# Fitting an antibody to a ribonuclease P protein

Exposed aromatic rings beside positive charges pose a chemical problem: a binder must cover oily surface without burying polar groups that have no partner. Such a site lies on the ribonuclease P protein component from Balneolaceae, the target here. All structures and changes in binding described below were computed, not measured.

Target sequence: MRRKEQRSNLSITDSTERRFNLPKSHRLSGKKNFEELFNSSSFFATSKITLRFVIHSEASRKFLAGFIAPKRIGNAVERVRVKRLLREAYRLNQHLITDLSPSCTFAVHYAFVARHSDIDFKAAQKDVSYLLRKLREHVISKTSAQ

Starting antibody Fv: VH: DVQLQESGPGLVKPSQSLSLTCSVTGYTSTVNEAWNWIRQFPGNKLEWMGYIIDNGVTDYNPSLKNRVSITRDTSKNQFFLKLNSVTAEDTARYYCTRGNNVFDYWGQGTLVTVSA VL: DIVMTQSQKFMSTSVGDRVSITCKASQNEYFFAAWYQQKPGQSPKLLIYSTSKRYTGVPDRFTGSGSGTDFTLTINNMKSEDLADYFCQQYYWFTYTFGAGTKLELK

Backbone model:
């Protein structure tokens, strides 16, 4: 389900290759990548969204985002809506983390996991932005210690 | 390394609340950790009850029907379980654990019996 | 809700045997399994996570495998210290459910 939504969403968006686009090449996919992500102890959370992440030493792994709406939060209609909200909130705020990419030798994989279906776009954008700032601070701090 | 120890009353009467404390030692991480309660029934079945993370965010097993709450006291390095409206079916060994998705550190467990 | 079924409650085995303990999930959606060992009077101990990865300090005679809904813990060259209860656990998207356990016994 996630892969199908990610592929179809990217192919429907505005035809421009602008900074606010979220093409498939910028989305996390593949069982191995999600396995690494969910076996990591690294996360931040709000009451509505969990952000899980892994820092990779190889910049070729890229900065990639995933979006997850688990079955326990609601029915299929609610999950599709929430997943779309998370993608849109990230798409408009992705610069908070992706601006690190050109100047670093590492990559970051991360996924936004909805904890509730009772969320509107304003709340999603607030929480996603907050989580991205937390991730940015953590990544800078960890790579600076080197 | 990280050690966890459960404490609290071993006997609770039906319809009352069960309250347990988990004391954590050897913890020095500044990254978010998940601190869980898991119980083991007679007959060995295990049930995840819920967690609290370092910033206070909680999540609970829906099967407990909002009877469960988990809180923390960061000044004492402790977190707490409260389970309301207990019945004999809540008799179990209660463990506190550390882990996100999988549980790599466990306390010794404390037996709680619900009986008149 | 995901149900994890360990159909074998007891398994008889001998030292040196290859033992396979099975676990089945009720649904097939991006599930990972973990396995725990519990000896009498002790807390559960993590053996396998991510279906096939050994936790730190776990001997290599323990292997995990599976895909879809079917998961297996295999003990190669079984030792007397491996006599214990074994539990599978599903962990994916805030769904943490355990199997009822399989007890290894000597023949």
């Amino acid at each position: 389900m996630r892969r199908k939504e990610q592929r179809s969403n990217l192919s429907i968006t505005d035809s421009t290759e602008r900074r606010f686009n979220l093409p498939k090449s910028h989305r996390l996919s593949g069982k191995k990548n999600f396995e690494e992500l969910f076996n990591s102890s690294s996360f931040f959370a709000t009451s509505k969204i969990t952000l899980r992440f892994v820092i990779h030493s190889e910049a070729s792994r890229k900065f990639l985002a995933g979006f997850i709406a688990p079955k326990r939060i609601g029915n299929a209609v609610e999950r599709v809506r929430v997943k779309r909200l998370l993608r849109e909130a990230y798409r408009l705020n992705q610069h908070l983390i992706t601006d690190l990419s050109p100047s670093c030798t590492f990559a970051v994989h991360y996924a936004f996991v909805a904890r509730h279906s009772d969320i509107d776009f304003k709340a999603a954008q607030k929480d996603v932005s907050y989580l991205l700032r937390k991730l940015r601070e953590h990544v800078i701090s960890k790579t600076s210690a080197q | 390394d990280v050690q966890l120890q459960e404490s609290g009353p071993g006997l609770v009467k039906p319809s009352q609340s069960l309250s347990l404390t988990c004391s954590v030692t050897g913890y020095t991480s500044t990254v978010n950790e998940a601190w869980n309660w898991i119980r083991q029934f007679p007959g060995n079945k295990l049930e995840w009850m819920g967690y609290i993370i370092d910033n206070g965010v909680t999540d609970y097993n829906p099967s407990l029907k909002n009877r469960v709450s988990i809180t923390r006291d960061t000044s004492k390095n402790q977190f707490f379980l409260k389970l309301n409206s207990v019945t004999a079916e809540d008799t179990a060994r209660y463990y506190c654990t550390r882990g996100n998705n999988v549980f790599d550190y466990w306390g010794q467990g404390t037996l709680v019996t619900v009986s008149a | 809700d995901i149900v994890m079924t360990q159909s074998q409650k007891f398994m008889s085995t001998s030292v040196g045997d290859r033992v396979s303990i099975t676990c089945k999930a009720s649904q097939n959606e991006y599930f990972f399994a973990a396995w725990y060992q519990q000896k009498p009077g002790q807390s559960p101990k993590l053996l396998i996570y991510s279906t096939s990865k050994r936790y730190t300090g776990v001997p290599d005679r323990f292997t995990g495998s599976g895909s879809g809904t079917d998961f297996t813990l295999t003990i190669n060259n079984m030792k007397s210290e491996d006599l214990a209860d074994y539990f599978c656990q599903q962990y994916y998207w805030f769904t943490y459910t355990f199997g009822a356990g399989t007890k290894l016994e000597l023949k």

The prefixes H: and L: mark the binder's heavy and light chains, and unprefixed residues belong to the target. Numbering is sequential along each chain.

## The light-chain loops and CDR-H2

According to the prediction, the L:T95R variant bound better than the starting design, and it became the current lead. In CDR-L3, threonine had made no steady contact, whereas arginine lay against R72. Despite their like charges, arginines can stack their flat ends, which may have helped. H:D59 lost its salt bridge to R72, but the L:W93 backbone gained a hydrogen bond to that residue, and L:Y30 engaged E35.

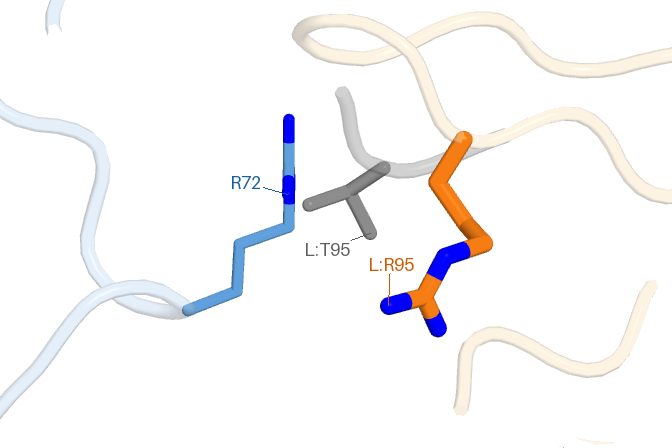
L:T95R beside R72, with the old side chain gray, the new one orange and target residues blue. Each close-up shows one of several predicted models, with close polar atoms joined by dashes; a bond that most other predictions lack is treated as absent in the text.

Introducing L:F31N into CDR-L1 left predicted affinity about the same, and it was not kept. Neither side chain touched the target steadily. Neighboring L:Y30 lost its contacts with K31 and E35, suggesting that these mattered little.

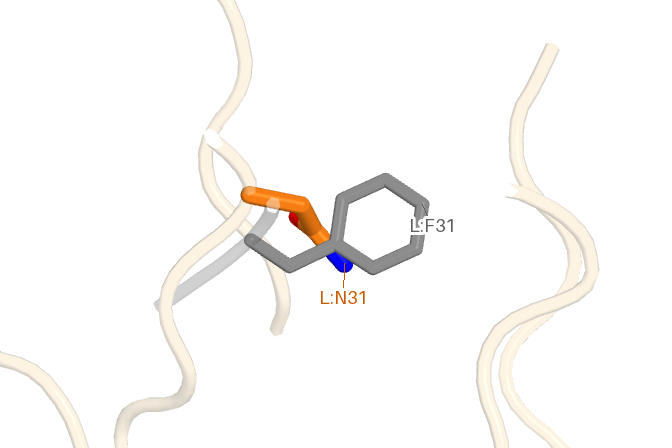
L:F31N, with no target residue close enough to draw.

A variant pairing H:I53V with L:Y30F was expected to bind about as tightly as the current lead, which stayed. The smaller valine in CDR-H2 still reached F43. Phenylalanine kept the contact with K31 but, lacking a hydroxyl, lost the hydrogen bond to E35, again at no evident net cost.

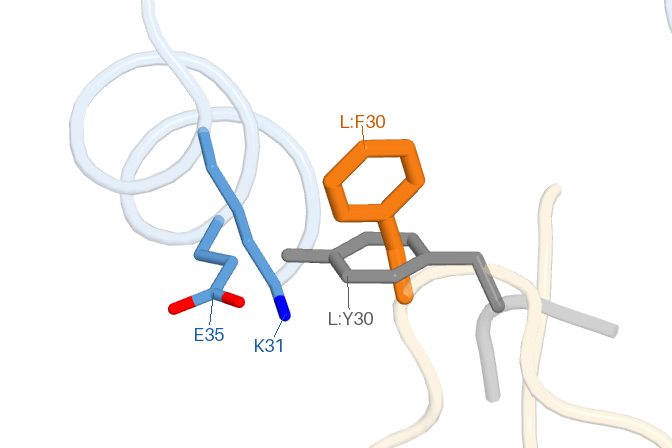
L:Y30F near K31 and E35.

With H:T58F, H:D59E, L:Y30T and L:F94R, computed affinity was far lower. Both heavy-chain positions kept their bonds to R115, while L:T30 lost hold of K31 and E35. L:F94 had rested on T50 and V113; arginine hydrogen-bonded to T50 but brought positive charge against R115. That exchange plausibly hurt, although it was not isolated.

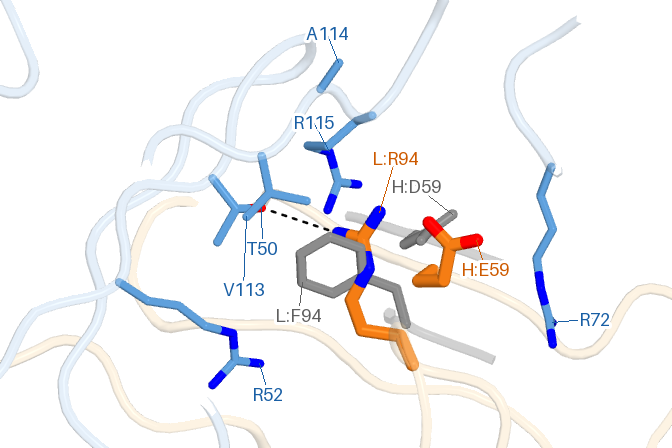
L:F94R and H:D59E among T50, R52, R72, V113 and R115.

## Around F43 and the central loops

The variant combining H:N32E, H:A34L, H:N100I and L:Y30F was predicted to bind better, and it became the current lead. In CDR-H1, glutamate lay on F43 and F44 as asparagine had, while leucine pressed against the F43 ring that alanine had only grazed. In CDR-H3, isoleucine traded a hydrogen bond to R52 for packing against S41, F43 and R52, and H:N101 and L:Y91 bonded to R52 instead. L:F30 only brushed the target. Fuller nonpolar cover of F43 is a reasonable explanation, though no substitution earned individual credit.

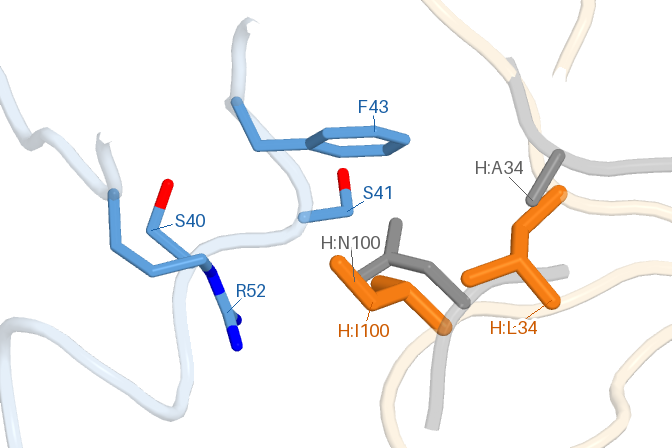
H:N100I and H:A34L near S41, F43 and R52.

Introducing H:Y51H, H:N101W, L:F94I and L:R95G sharply decreased predicted affinity. No reliable pose emerged, so the new contacts were unknown. The replaced residues had supplied hydrogen bonds to R115 (H:Y51) and to R52 and the F38 backbone (H:N101), plus packing on T50 (L:F94) and R72 (L:R95). Disturbing several of these may have been responsible.

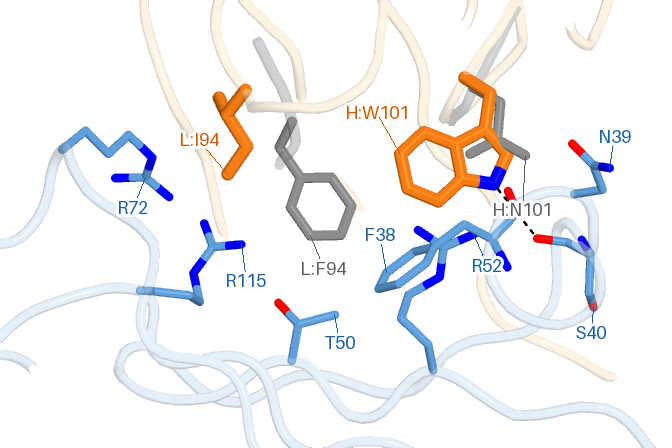
H:N101W and L:F94I near F38, T50, R52 and R115.

A variant carrying H:E32V, H:D54N, H:I100N and L:F32Y was modelled to bind far less tightly, and its placement was uncertain. Previously, H:E32 had covered F43 and F44, H:I100 had covered S41, F43 and R52, and L:F32 had met F38; H:D54 had no steady partner. Asparagine at H:100 had worked in earlier designs, so its return alone was not an obvious explanation.

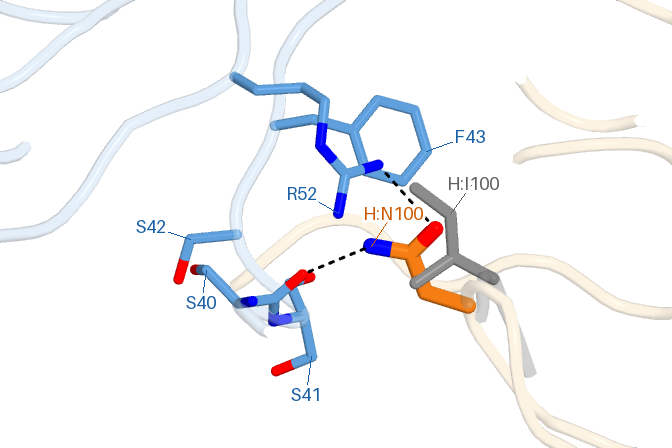
H:I100N near S41, F43 and R52.

## CDR-H2 along the target's strand

For H:Y51E, H:I53F, H:N55A and H:V57N together, computed affinity was far below the current lead's, with no trustworthy pose. The original residues had respectively bonded to R115, covered F43, bonded to the A45 backbone and touched S47. Alanine cannot form that side-chain hydrogen bond, and phenylalanine might have crowded F43, but the cause remained unresolved.

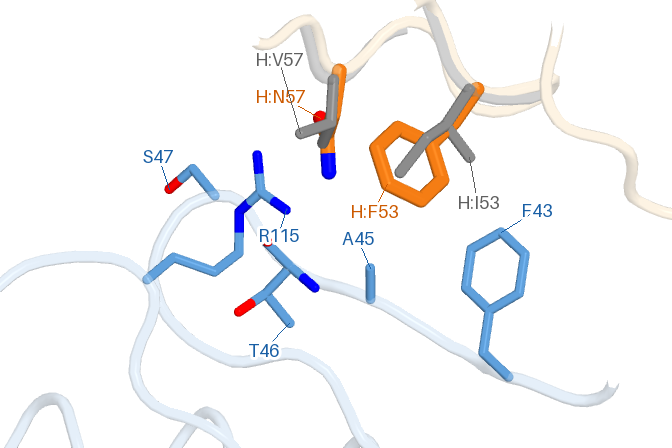
H:I53F and H:V57N near F43, A45, S47 and R115, with the variant laid onto the earlier design's pose.

## The F38 helix, R72 and CDR-H1

According to the prediction, the variant with H:E33S, L:F30L, L:F32W and L:S50I bound much like the current lead, and it was set aside. Tryptophan extended the L:32 contact from F38 to E35 and N39, including a hydrogen bond to E35. In CDR-L2, isoleucine replaced a hydrogen bond to N39 with packing. H:33 still grazed F43, and L:30 lost its faint contacts. Three residues let go of R52, perhaps offsetting the gains.

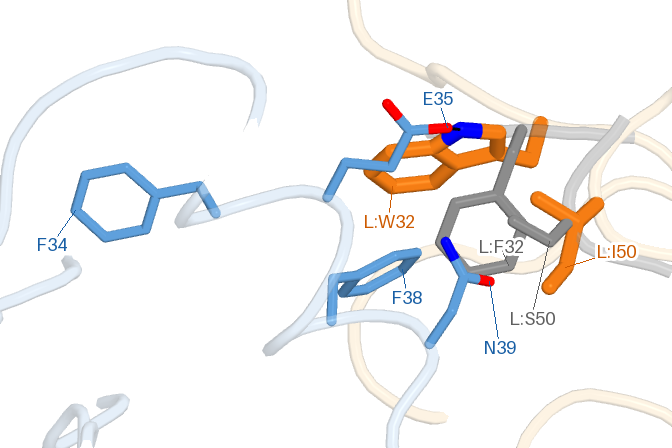
L:F32W and L:S50I near E35, F38 and N39.

Introducing L:Y92R into CDR-L3 decreased predicted affinity. Tyrosine had lightly touched K71 and R72, whereas arginine found no steady partner, and L:Y91 bonded to N39 in place of R52. Positive charge without a compensating contact probably suited this basic patch poorly.

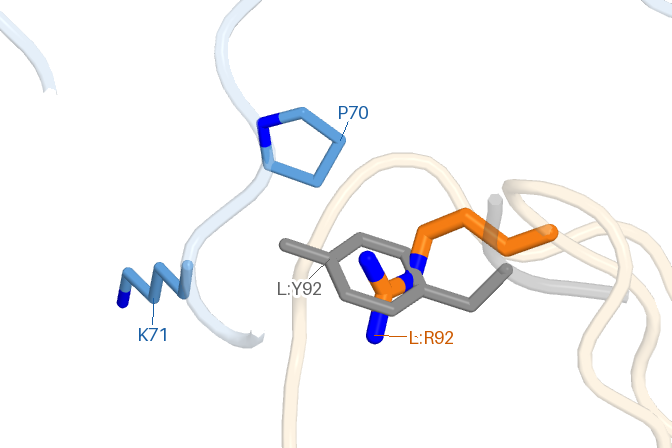
L:Y92R near P70 and K71.

Taken alone, L:R95S was expected to weaken binding. Serine lost the packing against R72, and two hydrogen bonds to R52 disappeared elsewhere, although H:D59 regained its salt bridge to R72. Like threonine, serine seemed too short to do what arginine did here.

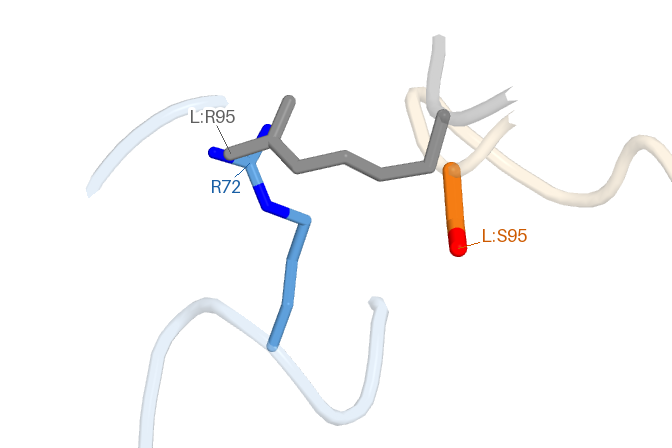
L:R95S beside R72.

With H:E33I and L:F31N, computed affinity was higher, and this variant became the current lead. Direct contacts did not explain the gain: H:33 only skimmed F43 before and after, and L:31 stayed out of steady contact. Elsewhere, L:F30 and L:Y91 settled on F38 and L:F32 on E35, while two contacts with R52 were lost. The pair may have adjusted the loops indirectly. L:F31N had been neutral in an earlier lead, but H:E33I was never tested alone.

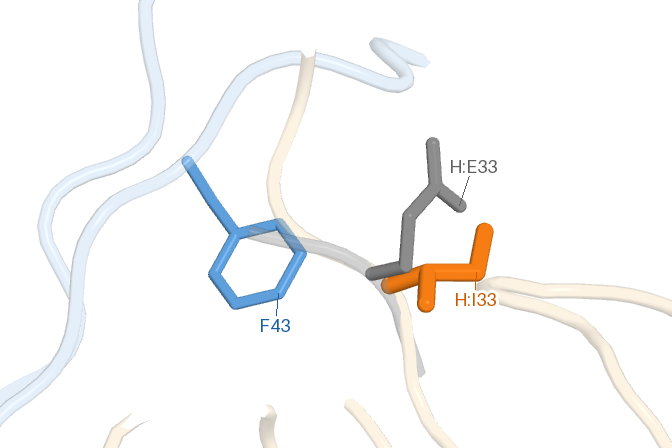
H:E33I near F43.

The L:Y91K variant was predicted to bind no differently from the current lead, and it was not adopted. Lysine kept the hydrogen bond to N39, packed against that residue, and replaced ring contact with F38 by a bond to its backbone. The L:E29 salt bridge to K71 and some CDR-L1 packing disappeared, so gains and losses may have balanced.

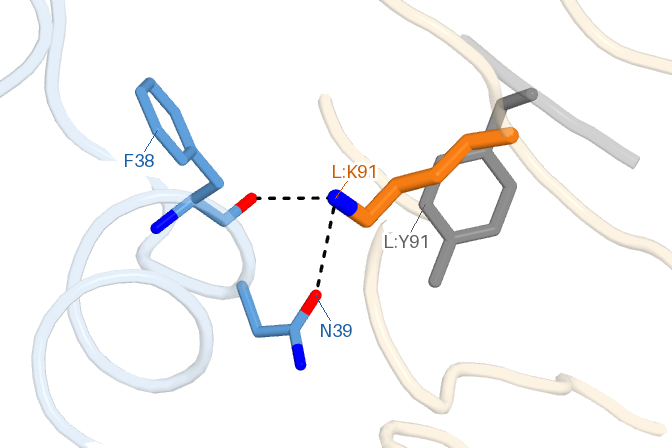
L:Y91K near F38 and N39.

## The R115 edge and the aromatic patches

Introducing H:D59T with L:F32W greatly decreased predicted affinity. Threonine hydrogen-bonded to R115, which aspartate had hardly touched, and tryptophan kept contact with E35 and F38 but lost N39. These small differences did not account for the drop. Since L:F32W had appeared in a neutral variant, suspicion fell on the lost negative charge.

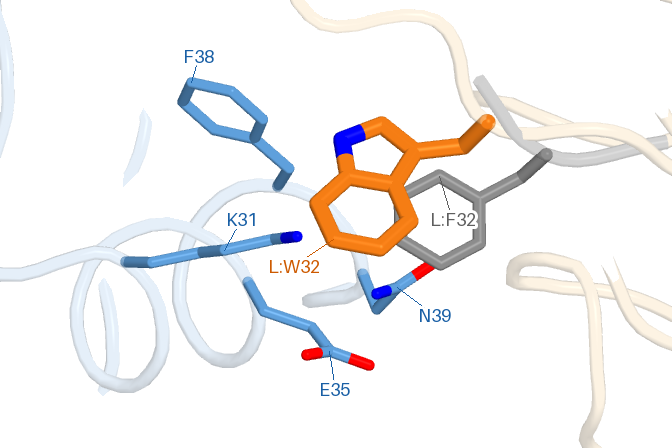
L:F32W near E35, F38 and N39.

A variant with H:I33L, H:I53V, L:F32K and L:F94Y was expected to bind far less tightly, and it could not be placed with confidence. H:I33 had grazed F43, H:I53 had packed against it, L:F32 had covered E35, F38 and N39, and L:F94 had met F43, T50 and R52. H:I53V had been tolerated before, so the more polar replacements for the two phenylalanines were plausible, unproven causes.

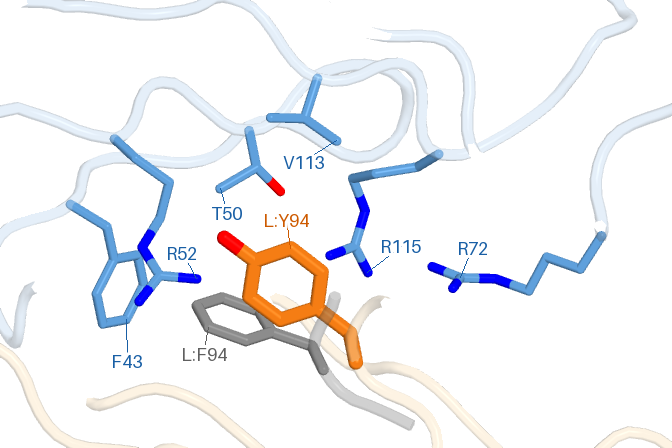
L:F94Y near F43, T50, R52 and R115, with the variant laid onto the earlier design's pose.

For H:D59G, computed affinity was far lower than the current lead's. Only a faint contact with R115 was lost, too little to explain the result. Aspartate may have offset nearby positive charge or supported local structure; glycine has no charge and loosens the backbone. Glutamate had retained the charge, but came with other substitutions in a variant that also fared poorly.

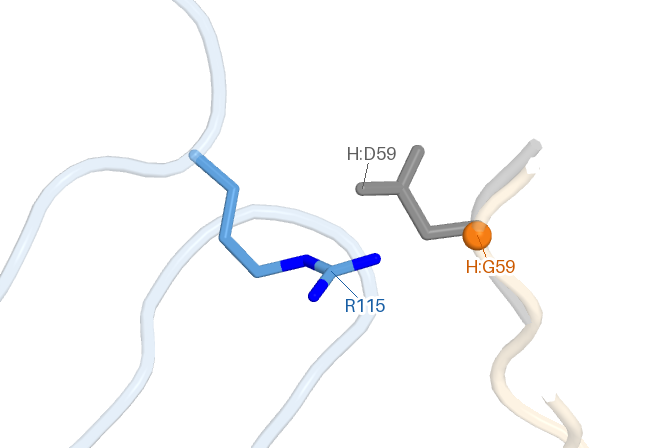
H:D59G near R115.

## What this target wants from a binder

The best design overall carried H:N32E, H:E33I, H:A34L, H:N100I, L:Y30F, L:F31N and L:T95R. It was predicted to bind far better than the start, with a confidently modelled interface.

Final sequences: VH: DVQLQESGPGLVKPSQSLSLTCSVTGYTSTVEILWNWIRQFPGNKLEWMGYIIDNGVTDYNPSLKNRVSITRDTSKNQFFLKLNSVTAEDTARYYCTRGINVFDYWGQGTLVTVSA VL: DIVMTQSQKFMSTSVGDRVSITCKASQNEFNFAAWYQQKPGQSPKLLIYSTSKRYTGVPDRFTGSGSGTDFTLTINNMKSEDLADYFCQQYYWFRYTFGAGTKLELK

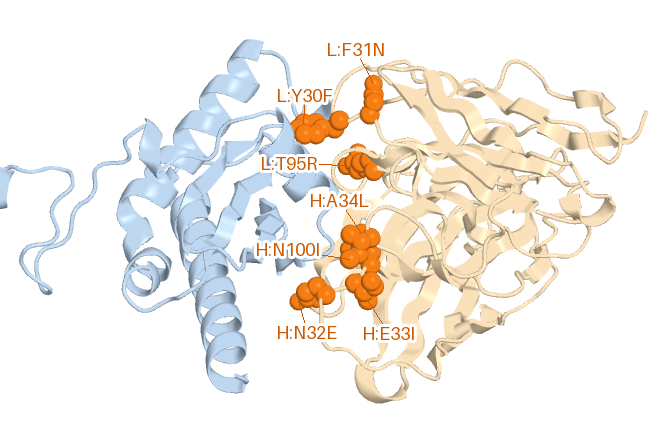
The final complex, with the target pale blue, the binder pale orange and side chains that differ from the start as orange spheres.

The predictions favored nonpolar cover for two target rings. F43 was surrounded by aliphatic H:L34, H:I53 and H:I100, aromatic L:F94 and the side chain of H:E32. F38 met aromatic L:F30, L:F32, L:Y91 and L:W93, the last also covering I68, P70 and V113. Polar partners bordered these patches: H:Y51 and the H:T58 backbone for R115, H:N55 for the A45 backbone, H:N101 for the F38 backbone, L:Y91 for N39 and L:E29 for K71.

Near the basic residues, the predictions favored arginine at L:95, tyrosine at L:92 and aspartate at H:59. They argued against shortening L:95, adding positive charge at L:92 or putting glycine at H:59, and less certainly against a polar L:94 or wholesale changes to CDR-H2. Neither charge matching nor visible contact was a sufficient guide: one like-charged pair was favored, and a residue that scarcely touched the target was costly to replace.